# Tuning a minibinder against a cAMP receptor protein

The binder covers a mostly helical surface of a cAMP receptor protein from Stappiaceae. A long target helix, carrying leucines, a methionine, threonines and charged residues, runs through the site, flanked by other helices, loops and a small patch of strands. The minibinder, 78 residues long, meets this surface with three helices.

Target: MTIDAEVQALSRVPLFQGVEPSKLRLLAFISDRMEFQDGEHLCHQGDDGDSAFVVLSGEVAVFVDENEVARVGQYAIIGEIAILCDVPRTATLRSVGTTHILAISKDDFLKLIAEFPKVSLEIMRVLALRLEKTTRELAQARPAST

Starting binder: GLTRLERIELKLARMAASNRRQVEKLADSPNPEGIAEVLKGIHTDMVETLDEYIEEARRTGDKALENLAAQNKAEIIV

Co-folded model of the target and the binder:
Amino acid sequence: MTIDAEVQALSRVPLFQGVEPSKLRLLAFISDRMEFQDGEHLCHQGDDGDSAFVVLSGEVAVFVDENEVARVGQYAIIGEIAILCDVPRTATLRSVGTTHILAISKDDFLKLIAEFPKVSLEIMRVLALRLEKTTRELAQARPAST
Amino acid sequence: GLTRLERIELKLARMAASNRRQVEKLADSPNPEGIAEVLKGIHTDMVETLDEYIEEARRTGDKALENLAAQNKAEIIV
């Protein structure tokens, strides 16, 4: 995949909306390009988290405690929470078919956030929406008791 | 009195409201270092509070609620 193709892919990641193309080009240039075959692991739950992953093509299955909980595809970013919170990997990530990944180091991701605070605000907005959804679902599912 | 599950649900609702207010405040005056620190705290509090919920659902034997809470936690931490 060419650098121009990677920049176009990064520009389609919703989290990176508003990041100028020259900055996306720098990010793509300094990041690590990885290719995974079907069933290969990007990381294991409990590993030290030193990067976030952008799916350039293909699909990644997400496992927590050996249970598949999600699949993410092209233009998804994953693993950013572990590096932001400085915690071990919270999930095992496994390639489904052939998958191309751009691995963005913790240091580079933090520099991106420092220059483009709107990226962090979008992450916070997504987490707020997930918490609201979780709260509603748990309250609706709780049995009427006592 | 509220049940323990109901108390934890109230805590989650307060966290959601607090998080929404912080997003609005930071959107008006962005501070990159402050945003990252707030995000880390929110994530930590969400995980800890959901772990409390999962443990209580397990203690009461409500497997379906335990599994739903675990699924929601997994969606947050990835």

Nothing here was measured: the structures are predictions, and every binding outcome is inferred from them. Each round mutates the best design so far, the baseline, and is compared with it. Target residues are marked as such, and all others belong to the binder.

## Round 1: I42->K and Y53->L

Computed binding goes down sharply with these two helix 2 mutations, so the baseline stays. K42 rests against target M124, which isoleucine only grazed, and L53 still meets target L138. In helix 1, however, E6 loses its salt bridge to target R142. A charge beside methionine or the loss of the aromatic ring could be responsible.

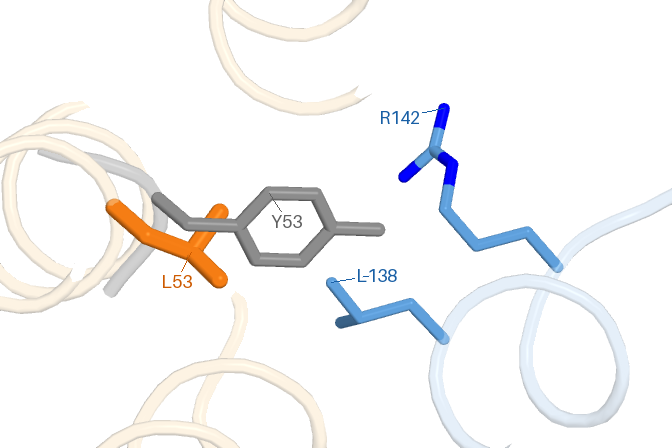
Y53->L near target L138 and R142, with the old side chain gray, the new one orange and target residues blue. The close-ups each come from a single predicted structure, whose polar contacts are dashed; some don't hold up in repeat predictions, and the text doesn't count them.

## Round 2: P30->M, I42->D and Y53->K

This trio is predicted to be severely damaging and is discarded. The model cannot place the binder reliably, so there are no new contacts to read. The mutations remove a loop proline that lay against target P117 and put charges near the nonpolar target M124 and L138, any of which could be costly.

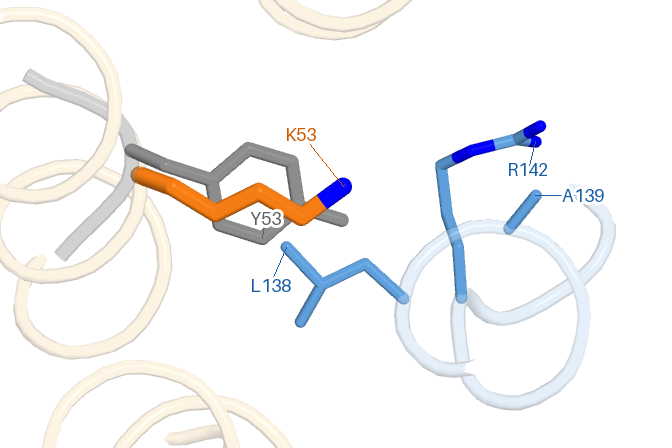
Y53->K, laid onto the earlier design's pose, near target L138, A139 and R142.

## Round 3: M46->I and N72->H

The pair is predicted to be tolerated, with no clear gain, and is not kept. In helix 2, I46 takes over methionine's contact with target L131. In helix 3, H72 preserves asparagine's hydrogen bonds to target T134 and E137. Each replacement seems to do much the same job as before.

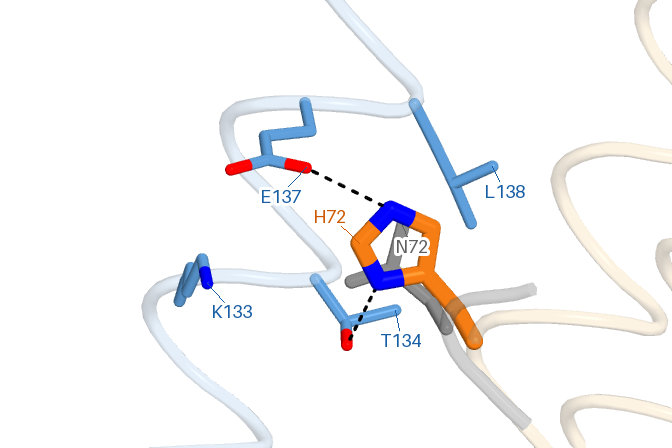
N72->H beside target K133, T134, E137 and L138.

## Round 4: E9->F and K40->Y

The variant is expected to be a weaker binder and is dropped. In helix 1, F9 lies across target T135, L138 and A139 but gives up glutamate's salt bridge to target R142. Y40 touches target C85, as lysine did. The new nonpolar contact may not repay the lost charge pairing, though Y40 could also contribute.

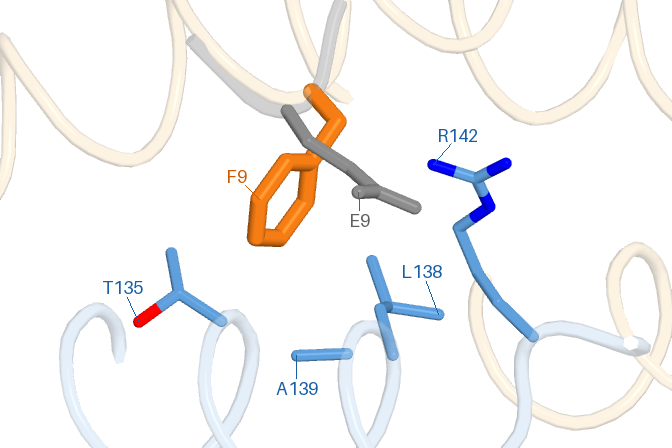
E9->F with target T135, L138, A139 and R142.

## Round 5: R20->N and L65->I

Computed binding goes down, leaving the baseline unchanged. In helix 1, R20 formed a salt bridge with target E132, where the shorter N20 offers only a hydrogen bond. In helix 3, I65 keeps leucine's contacts with target A141 and R142, while L12 loses target T135. Reduced side-chain contact at position 20 is one possible cause.

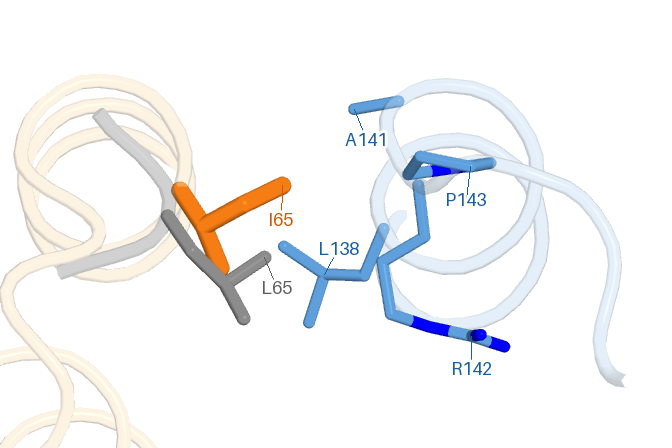
L65->I near target L138, A141, R142 and P143.

## Round 6: E9->D, L12->V and M15->R

These helix 1 mutations rank far worse and are rejected. D9 retains the salt bridge to target R142 but no longer reaches target A139, and E6 loses its own bridge. V12 still touches target L131 and T135, whereas R15 abandons methionine's contact with target L131. Shorter side chains and a new charge may together loosen this helix's fit.

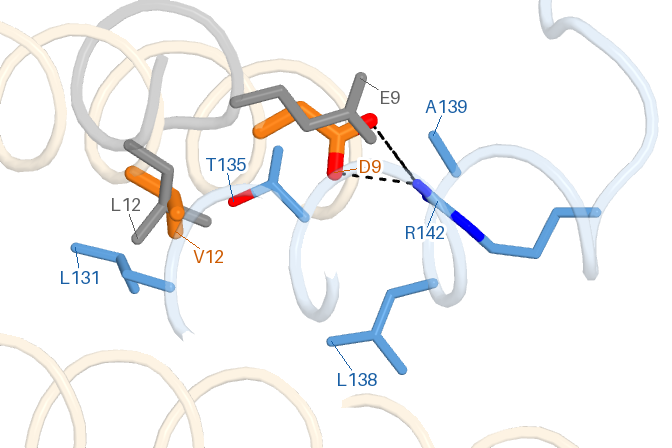
E9->D and L12->V facing target L131, T135, L138, A139 and R142.

## Round 7: L12->N

This mutation alone is predicted to be highly damaging and is not adopted. Leucine sat against target L131 and T135, and with asparagine no dependable binding arrangement emerges. The two are similar in size, which suggests that this spot needs a nonpolar side chain: burying an amide costs its hydrogen bonds to water.

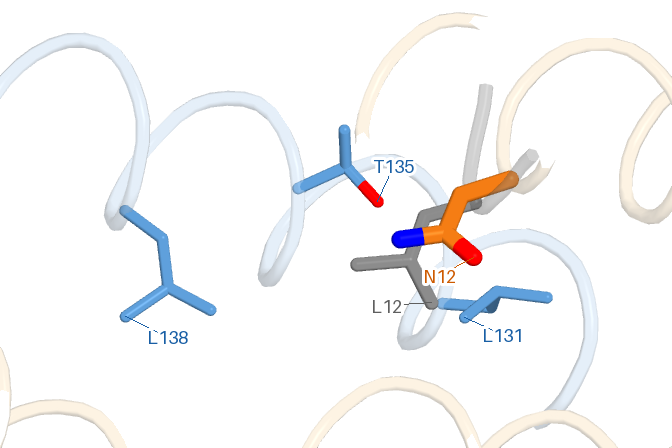
L12->N near target L131, T135 and L138.

## Round 8: R20->F and I76->T

Computed binding goes up, and both mutations enter the baseline. F20 trades the salt bridge to target E132 for nonpolar contact with target A128 and L129, so that bridge appears dispensable. In helix 3, T76 keeps isoleucine's contact with target R130, adds a backbone hydrogen bond to it, touches target L131 and hydrogen-bonds to target T134. Either mutation could account for the gain.

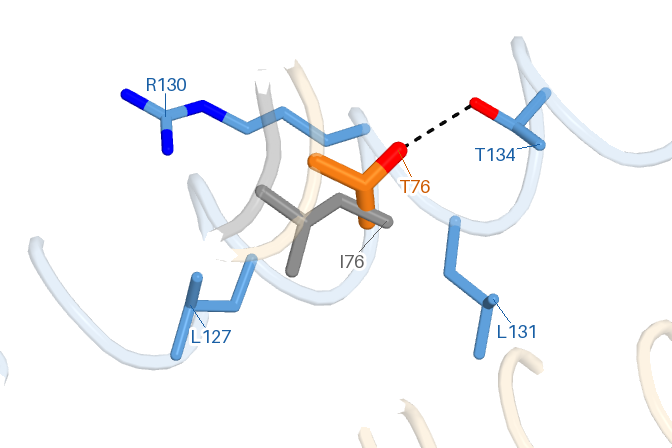
I76->T among target L127, R130, L131 and T134.

## Round 9: L12->Y and I35->V

A much weaker binder is expected, and the pair is set aside. The binder's placement becomes too uncertain to interpret. Tyrosine may be too bulky for leucine's space beside target T135, while valine shortens a helix 2 side chain that reached target S120 and L121.

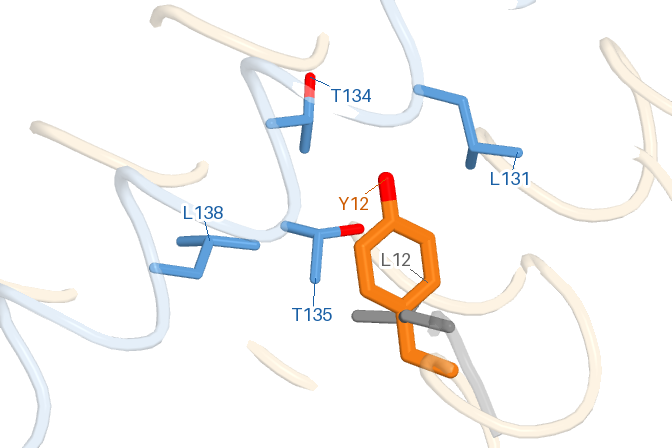
L12->Y near target L131, T134, T135 and L138.

## Round 10: E9->R, L26->Y and L65->A

The combination ranks worse, so the baseline holds. R9 touches target L138 and A139, but it brings a like charge toward target R142, and the salt bridges from positions 6 and 9 disappear. A65 loses target A141. These losses may outweigh the broader reach of Y26 in helix 1, which adds target P117 and S120 to leucine's contacts with target L121 and M124.

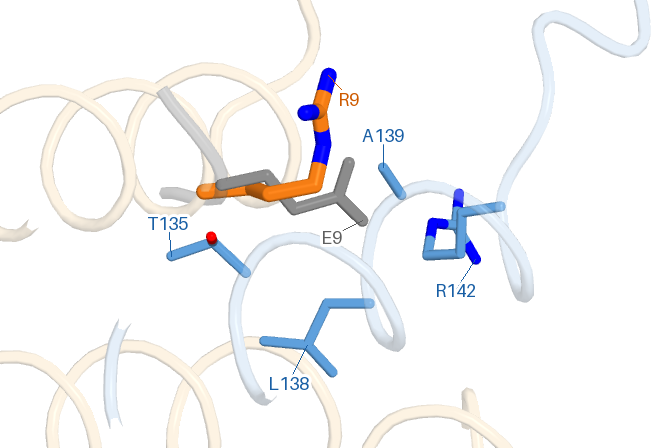
E9->R with target T135, L138, A139 and R142.

## Round 11: Y53->D

Computed binding falls steeply, and tyrosine stays. Its ring lay against target L138, and with aspartate the model finds no convincing complex. A short, charged side chain is a poor partner for leucine. Since the variant containing L53 also fared badly, the ring's size or shape may matter as well.

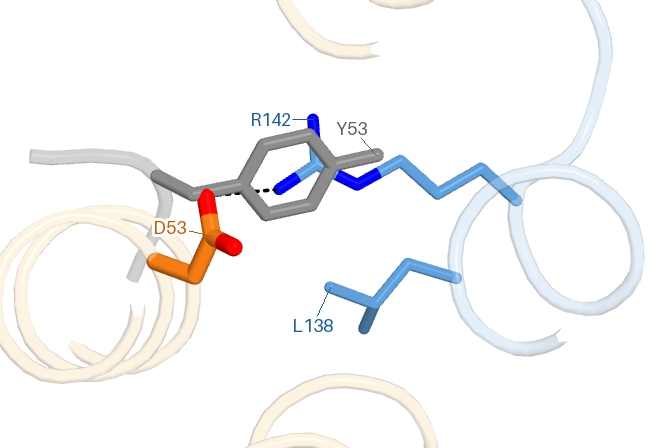
Y53->D near target L138 and R142.

## Round 12: G41->Q

Computed binding is essentially unchanged, and the mutation is not carried forward. Neither glycine nor glutamine makes lasting contact with the target from this helix 2 position, which probably explains the indifference. A distant hydrogen bond appears between E6 and target S145 without an evident benefit.

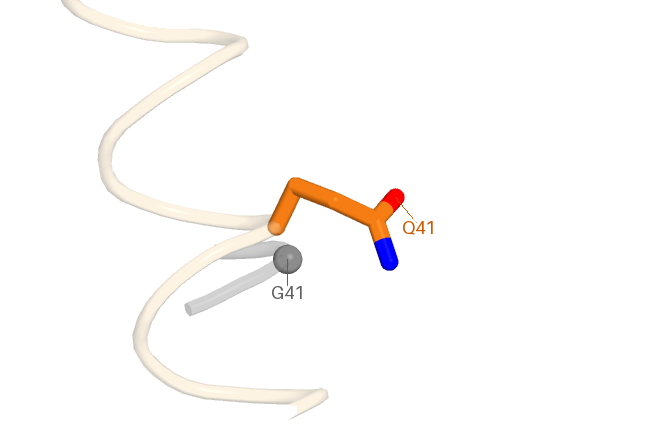
G41->Q, with no target residue close enough to be drawn.

## Round 13: M15->Y, V23->D and K40->L

This set is predicted to be very damaging and is dropped. The binder shifts on the target: Y15 meets target M124 instead of target L131, and L5 and E6 leave target R142. D23 loses valine's contact with target M124, while L40 stays by target C85. A larger ring and a new charge on helix 1's binding face plausibly drive the shift.

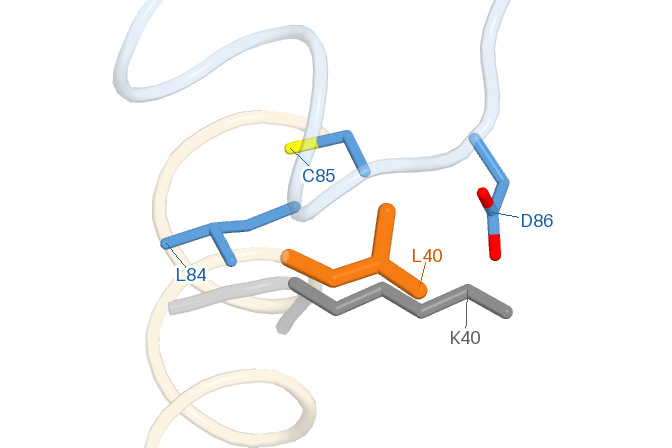
K40->L beside target L84, C85 and D86.

## Round 14: N72->L, E75->Q and V78->I

The variant is expected to be a stronger binder and becomes the baseline. L72 gives up a hydrogen bond to target T134 but fits against target T134, E137 and L138. Q75 settles onto target V69, which glutamate only brushed, and the terminal I78 keeps valine's contact with target V62. Better nonpolar coverage may explain the gain, though the individual contributions are unknown.

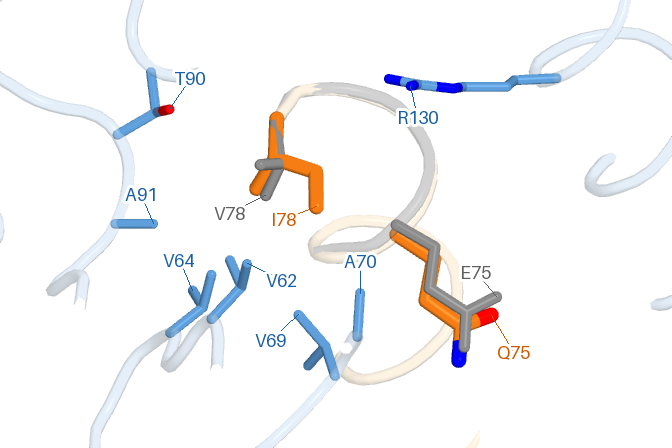
V78->I and E75->Q near target V62, V64, V69, A70, T90, A91 and R130.

## Round 15: I42->N

The mutation is predicted to be advantageous and joins the baseline. Isoleucine now lay against target M124, and asparagine scarcely reaches it, so the contacts do not explain the improvement. The earlier K42 and D42 came with Y53 mutations and cannot show whether charge here is itself harmful.

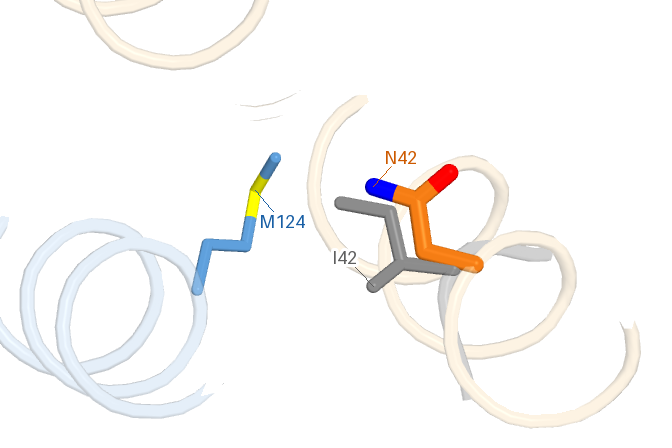
I42->N beside target M124.

## Round 16: V38->T

The variant ranks about level with the baseline, and valine is retained. In helix 2, threonine has nearly valine's shape and keeps the contact with target M124, although L26 loses target L121. Shape may matter more here than a strictly nonpolar surface.

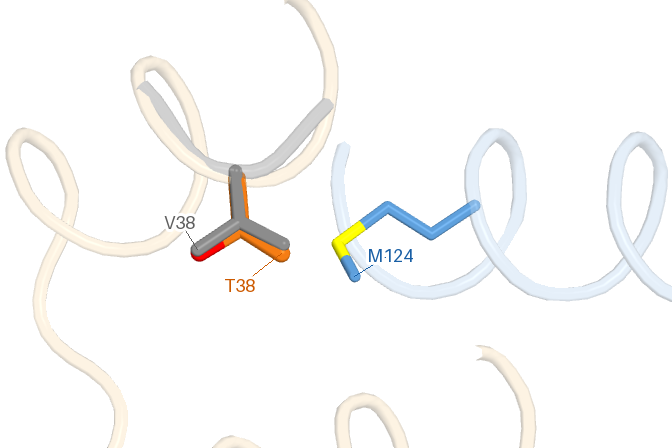
V38->T beside target M124.

## The resulting design

The best design comes from round 15 and carries R20->F, I42->N, N72->L, E75->Q, I76->T and V78->I. Its computed binding is far better than the starting binder's, and its interface is predicted with confidence.

Final binder: GLTRLERIELKLARMAASNFRQVEKLADSPNPEGIAEVLKGNHTDMVETLDEYIEEARRTGDKALENLAAQLKAQTII

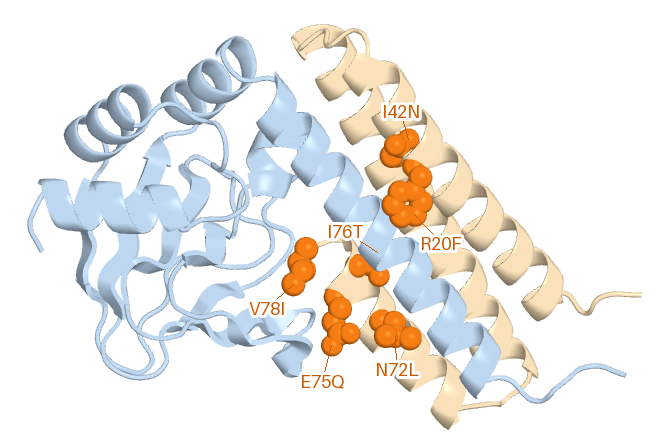
The final complex, with the target pale blue, the binder pale orange and side chains that differ from the start as orange spheres.

## What this target wants

The predictions favor nonpolar coverage of the long target helix. The clearest evidence is for L12 by target T135 and Y53 against target L138, where single polar or charged replacements are each predicted to be highly damaging. M15 and M46 cover target L131, while V23, L26, I35, V38 and L39 surround target L121 and M124. Acidic E6 and E9 pair with target R142, and every variant that changed E9 ranked worse, though always with other mutations.

The models also favor aromatic F20 over target A128 and L129 together with hydrogen-bonding T76 at target T134, and they favor L72, neutral Q75 and I78 as a group. Small, neutral N42 is preferred to isoleucine for unclear reasons, while positions 38, 41 and 46 accept the modest changes tried.

On these predictions, avoid polar or oversized side chains at position 12, loss of the ring at 53, new charges on helix 1's nonpolar face, and mutations that break the pairing with target R142.